Replacements at the interface of a helical minibinder for peptidoglycan-associated lipoprotein

The target is peptidoglycan-associated lipoprotein from Acidobacteriota, possibly shown here as a single domain.

Target sequence: MRVSKSLTPLSLSALLAVGLGVACSKPKPAPAPAPAPAPAPVAAPAPAPAPAGPTAEELAQQRRDAEMKQYAADKAAALKNIHFDFDKSDIMESDRPTLQGIADFMKKYSDVKIQVAGNCDERGTNEYNLALGNRRAAAALDYLKGLGVDESRVSTISYGKEKPLCSDSNEACWSQNRRDEFTATTEHVAQ

Starting binder, 65 residues: QNKEEIIENIGRIIKAMIKLLEKKAEREHHHHDEDSEEEKKIEKEEAKAFPALAEMLVDNLRKLA

The two are predicted to dock like this:
Amino acid sequence: MRVSKSLTPLSLSALLAVGLGVACSKPKPAPAPAPAPAPAPVAAPAPAPAPAGPTAEELAQQRRDAEMKQYAADKAAALKNIHFDFDKSDIMESDRPTLQGIADFMKKYSDVKIQVAGNCDERGTNEYNLALGNRRAAAALDYLKGLGVDESRVSTISYGKEKPLCSDSNEACWSQNRRDEFTATTEHVAQ
Amino acid sequence: QNKEEIIENIGRIIKAMIKLLEKKAEREHHHHDEDSEEEKKIEKEEAKAFPALAEMLVDNLRKLA
């Protein structure tokens, strides 16, 4: 196709000279300069369109997802057990930082509600330990109230000795069972 | 709110209260003047447990309402 354009009428004139010029060593009609086809370098494909950035809804979802991930991490860091001495329901000094952390967590996530589950070691009757576990849960609730947590956001339950973490009859196990557990009963929802 | 868990709690509380009433009735039927100091201590502690269990029962019943 490029070649056919070069064969304009000028090419025909050269042929008419043939009747004499066959012996001429000259003819080298210059082909039309290649059209260097400055084929427009526009032929370089346009760069693929940059991927569209996230939509406003995609950004909002990314924000909610990040917030829920942070919530899960904050919850896991805050909702740790507290422990008690044998037959006592007094909050131990060593557990005050844990209760402060729970209070701070609940202030950060104002829609969260928790349950405090009181527990006992195996010693004593089920009936006695059911009541003791309730006193342990109530002590934690009272402490959290003193830290400014709304009582309506905290429920209490006692398992007495019916939900042990371990069953060995020794202090290593008993000290683990004398505890309050904290669980979220209403979870945070990112808006 | 897990209603099944609340109902299980109510059951545990009622069972504990019934057992304390049975223990009290057994002590009254036998009339033991020779109770040891340990038995007197246990009896006193169980007497404290009953009103606490009753309050726990009311609290759990309110959660169902």

All the structures described here are computed models, and the binding outcomes are likewise estimates derived from predicted interfaces; none has been measured.

The first variant carries p.Glu5Gln, near the start of the binder's first helix, and is predicted to leave binding about unchanged. In the starting design, Glu5 only grazes the target's Gln115 and Ile157. Gln5 forms a hydrogen bond with Gln115, a natural pairing of two polar side chains. At this edge of the interface, one such bond may simply be worth too little to register. The starting design remains the working design.

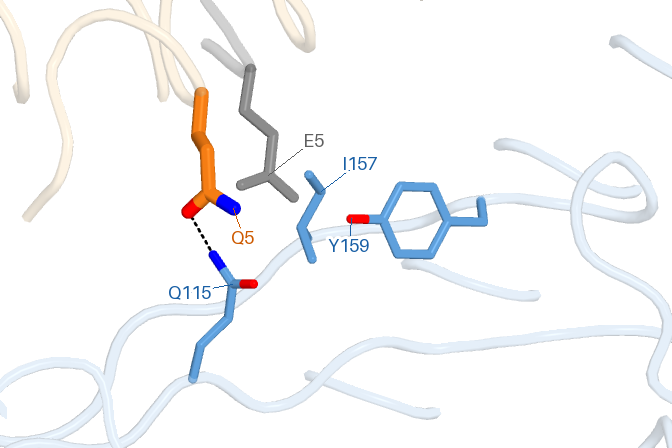
Close-up of p.Glu5Gln, with the old side chain in gray, the new one in orange and the target's Gln115, Ile157 and Tyr159 in blue. The close-ups each come from a single predicted structure, whose polar contacts are dashed; the text follows the consensus of the predictions, so the two can differ.

Next comes p.Lys23Ser, further along the same helix. It too is predicted to make no real difference to binding. Lys23 forms a salt bridge with the target's Glu127, whereas the short, uncharged Ser23 has no lasting contact with the target. In the model, however, the binder's Lys19 now forms a salt bridge with Glu127, which probably compensates for the loss. Lys23 is kept.

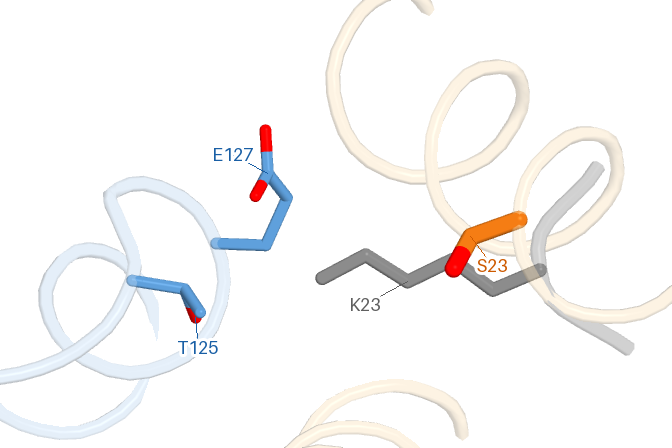
Close-up of p.Lys23Ser beside the target's Thr125 and Glu127.

The third variant, p.Leu53Trp, changes the second helix and is predicted to diminish binding severely. Leu53 rests against the target's Leu130, one nonpolar side chain against another. For Trp53 the model offers no dependable placement, so its contacts cannot be read. A likely reason is size: the bulky indole may not fit where leucine does. Leu53 stays in the working design.

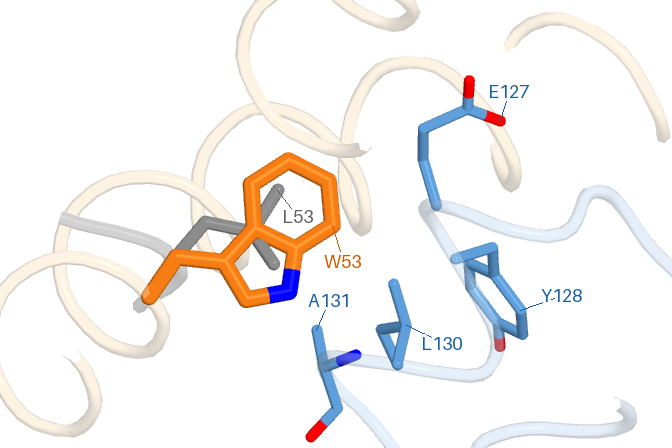
Close-up of p.Leu53Trp with the target's Glu127, Tyr128, Leu130 and Ala131.

With p.Arg12Glu, in the middle of the first helix, predicted binding is plainly weaker. Arg12 lies against the ring of the target's Tyr159. Once Glu12 takes its place, the side chain's position is no longer modelled reliably. The replacement reverses the charge and shortens the side chain, and either change could cost the contact with Tyr159. The working design keeps Arg12.

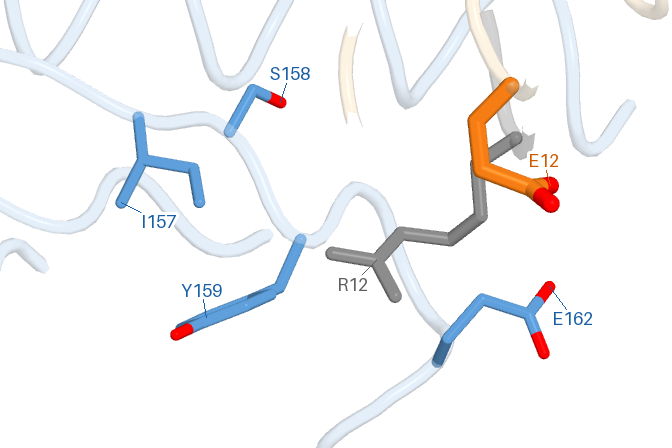
Close-up of p.Arg12Glu with the target's Ile157, Ser158, Tyr159 and Glu162.

On the second helix, p.Ala49Ile is predicted to boost binding by a large margin. Ala49 is so small that it only just reaches the target's Glu127. Ile49 lies against both Glu127 and Tyr128, so the gain probably comes from the larger nonpolar surface it offers, particularly to the tyrosine ring. This variant becomes the working design, and Ile49 is carried forward.

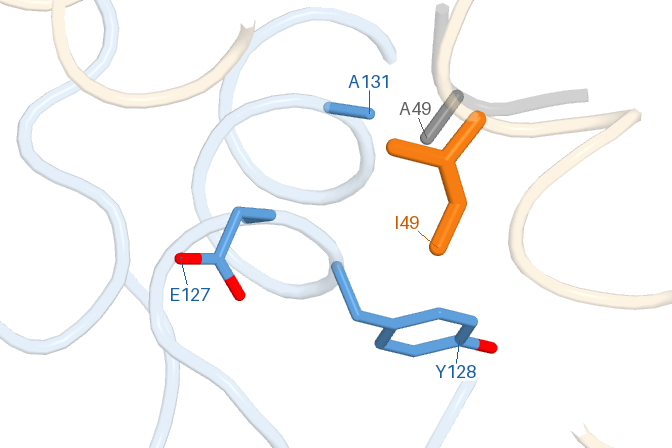
Close-up of p.Ala49Ile with the target's Glu127, Tyr128 and Ala131.

A similar enlargement on the first helix, p.Ala16Leu, is predicted to diminish binding greatly. Ala16 already sits snugly against the target's Glu127, while Leu16 has no placement that the model supports with confidence. The helix probably runs too close to the target here for a larger side chain. Ala16 is retained.

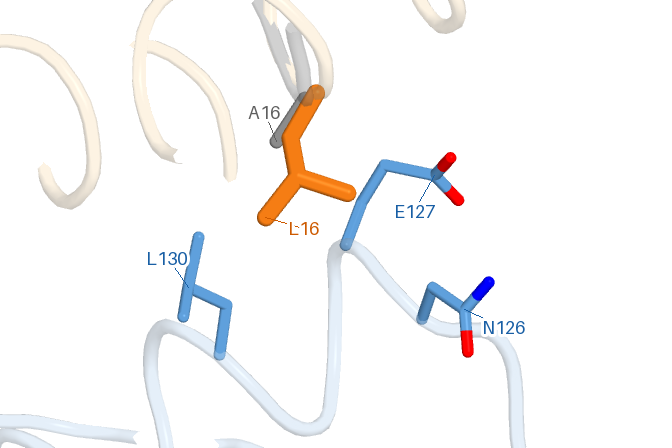
Close-up of p.Ala16Leu, laid onto the earlier design's pose, with the target's Asn126, Glu127 and Leu130.

The variant p.Glu45Lys reverses a charge on the second helix, and predicted binding stays about level. In the current model neither Glu45 nor Lys45 holds a lasting contact with the target. With no partner for either charge, a neutral outcome is unsurprising. Glu45 remains.

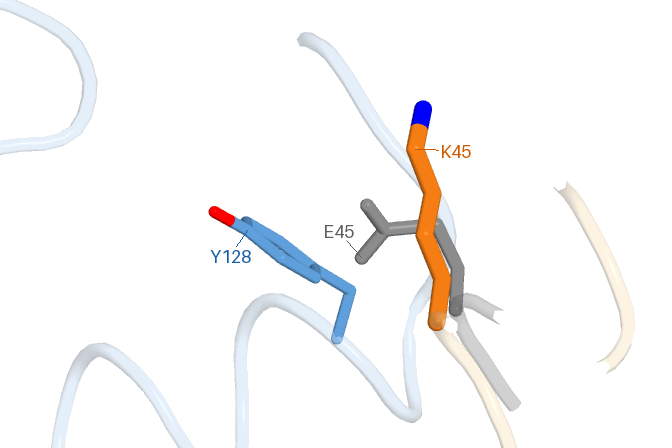
Close-up of p.Glu45Lys near the target's Tyr128.

Replacing a nonpolar residue of the first helix with a polar one, p.Ile13Gln is predicted to weaken binding drastically. The contacts alone do not explain this: Ile13 makes only a light touch on the target's Leu130, and Gln13 does the same. Perhaps a polar side chain is poorly suited to nonpolar surroundings, but the listed contacts cannot confirm it. Ile13 is kept.

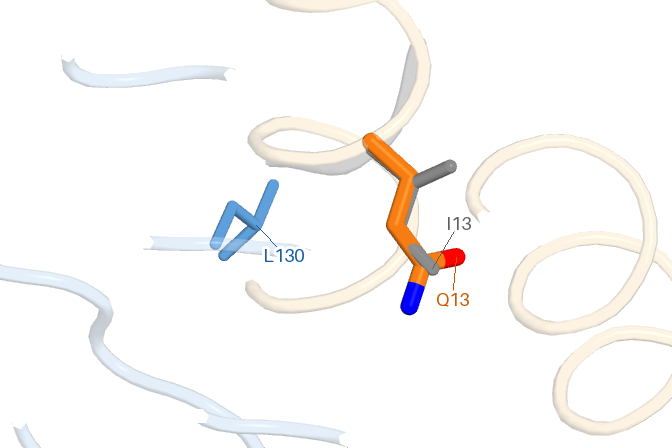
Close-up of p.Ile13Gln beside the target's Leu130.

Position 12 is varied again, this time as p.Arg12Tyr, and the predicted loss of binding is large. In the current model Arg12 lies against the target's Leu130 and Tyr159 and forms a salt bridge with Glu162. Tyr12 has no trustworthy modelled position. Tyrosine could in principle stack on an aromatic neighbor, but it carries no positive charge to offer Glu162, which may be part of the cost. Arg12 stays.

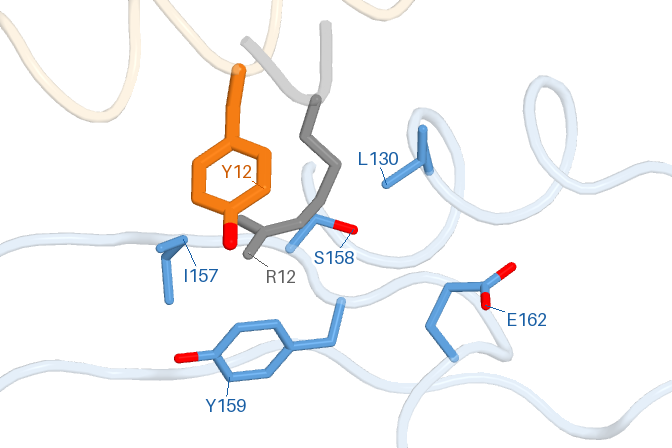
Close-up of p.Arg12Tyr with the target's Leu130, Ile157, Ser158, Tyr159 and Glu162.

Another replacement at position 16, p.Ala16His, is also predicted to be strongly detrimental to binding. Ala16 again lies close against the target's Glu127, and His16, like Leu16 before it, cannot be placed with confidence. Leucine is nonpolar and histidine polar, yet both are much larger than alanine, so size is the likeliest common cause. The working design keeps Ala16.

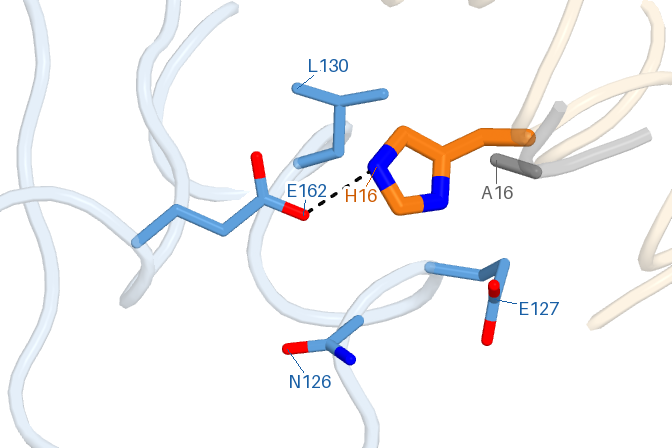
Close-up of p.Ala16His with the target's Asn126, Glu127, Leu130 and Glu162.

Back at position 5, p.Glu5Tyr is predicted to diminish binding. In the working design Glu5 touches the target's Ile157 and forms a hydrogen bond with Tyr159. Tyr5 lies instead against Gln115 and Thr185. The larger aromatic side chain does find neighbors, but they are polar ones, and they probably repay poorly the loss of the hydrogen bond and of Ile157. Glu5 is retained.

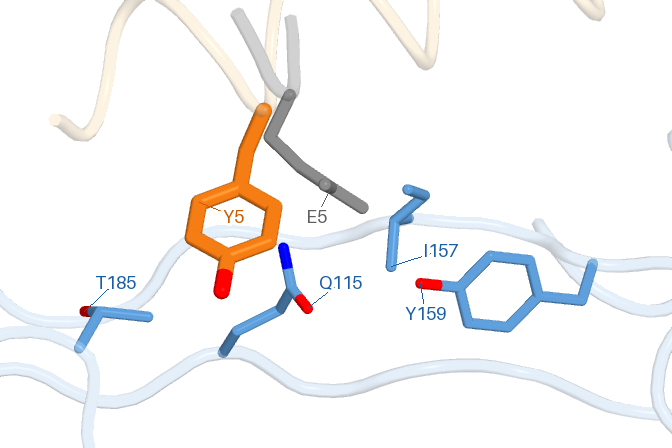
Close-up of p.Glu5Tyr with the target's Gln115, Ile157, Tyr159 and Thr185.

One helical turn further on, p.Asn9Gln is predicted to improve binding. Asn9 rests against the target's Ile157. Gln9 keeps that contact and adds a hydrogen bond to the backbone of Ser158, while the binder's Glu5 now forms a hydrogen bond with Gln115. Glutamine has the same amide group as asparagine on a longer side chain, and the extra reach probably helps. This variant becomes the working design, which now carries Gln9 as well as Ile49.

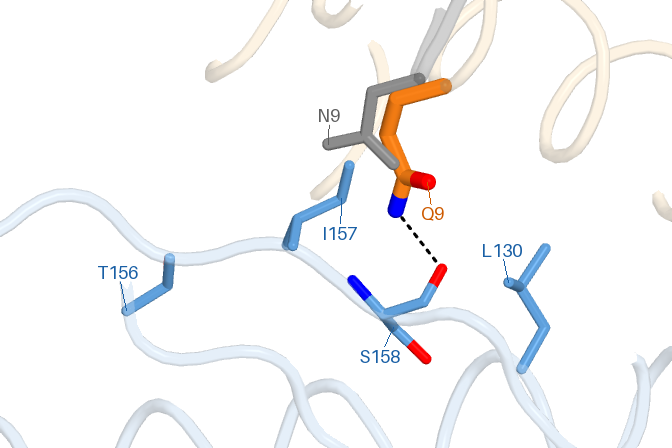
Close-up of p.Asn9Gln with the target's Leu130, Thr156, Ile157 and Ser158.

With p.Lys23Arg, one positive charge takes the place of another, and binding is predicted to hold steady. Lys23 and Arg23 both form a salt bridge with the target's Glu127. Because the charge and the contact are both preserved, little change would be expected. Lys23 remains.

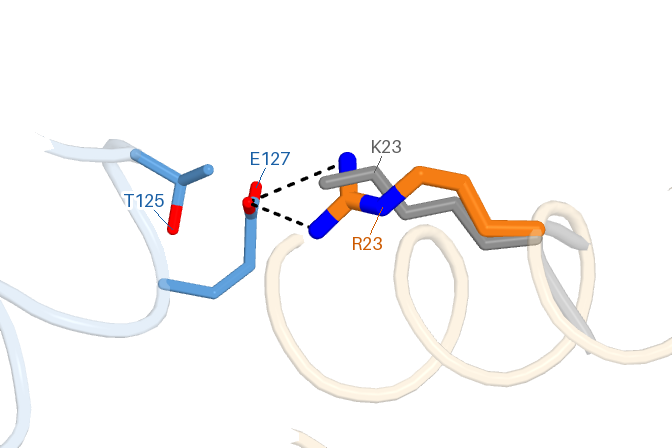
Close-up of p.Lys23Arg beside the target's Thr125 and Glu127.

The variant p.Leu20Glu, also on the first helix, is predicted to bind less well. Leu20 lies against the target's Glu127. Glu20 still touches that residue, but now brings a second negative charge close to it, and repulsion between the two is the probable reason for the loss. Leu20 stays.

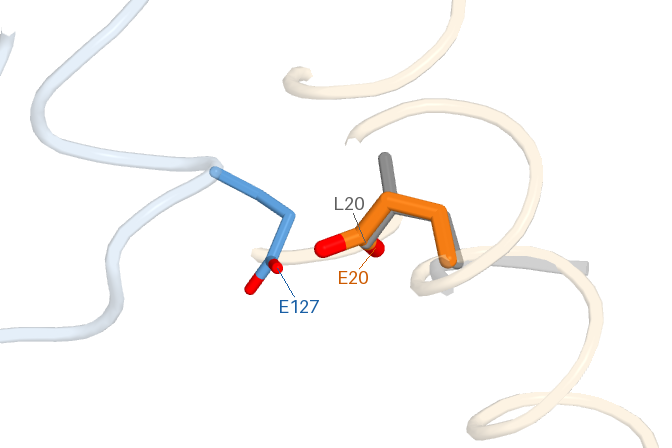
Close-up of p.Leu20Glu beside the target's Glu127.

In the second helix, p.Val58Ile adds a single carbon to a nonpolar side chain, with no appreciable change in predicted binding. Neither Val58 nor Ile58 has a lasting contact with the target, so the extra bulk has nothing there to act on. Val58 is kept.

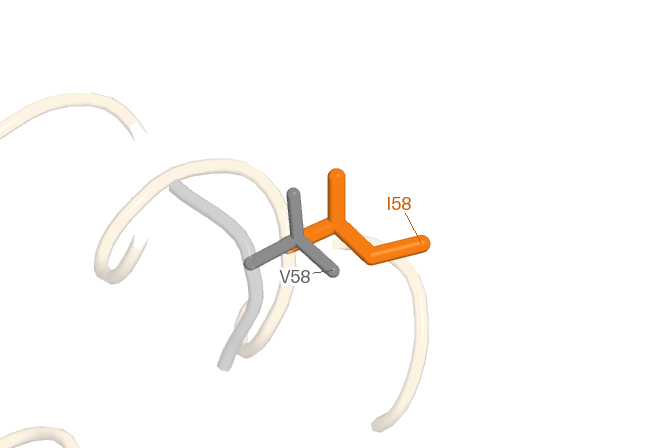
Close-up of p.Val58Ile, where no target residue is close enough to be drawn.

The best design overall is therefore the starting binder with p.Asn9Gln/p.Ala49Ile. Its interface is modelled with confidence, and its predicted binding is far stronger than that of the starting design.

Final binder: QNKEEIIEQIGRIIKAMIKLLEKKAEREHHHHDEDSEEEKKIEKEEAKIFPALAEMLVDNLRKLA

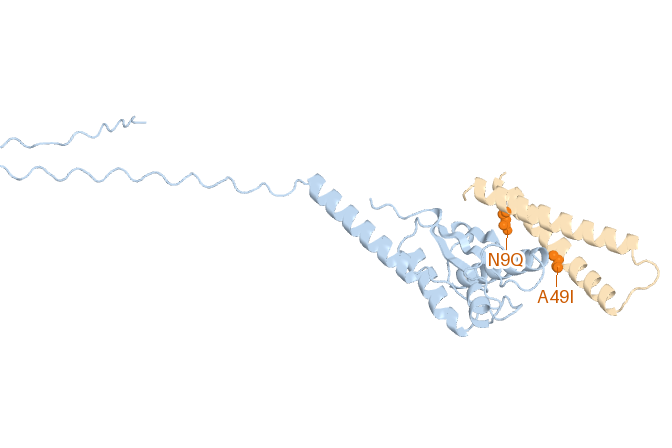
The whole final complex, with the target in pale blue, the binder in pale orange and the side chains at positions 9 and 49 as orange spheres.

Taken together, the predictions favor a binder that lays two helices against this target and matches each side chain to its neighbor. On the second helix, position 49 calls for a mid-sized nonpolar side chain against Glu127 and Tyr128, and position 53 for leucine against Leu130, not tryptophan. On the first, position 16 should stay as small as alanine, since both larger side chains tried there are predicted to be costly. Position 12 favors arginine, beside Leu130 and Tyr159, over either glutamate or tyrosine. Position 9 suits glutamine, long enough to reach the backbone of Ser158 while still touching Ile157. Position 5 accepts glutamate or, in the starting design at least, glutamine, but not the bulk of tyrosine. Around Glu127, a negative charge at position 20 is best avoided. A positive charge at position 23 fits well but seems dispensable, at least in the starting design, where Lys19 can take over. Position 13 favors isoleucine over glutamine, for reasons the contacts leave open. Positions 45 and 58, which lack lasting contacts in the later models, offer little to gain from the replacements tried.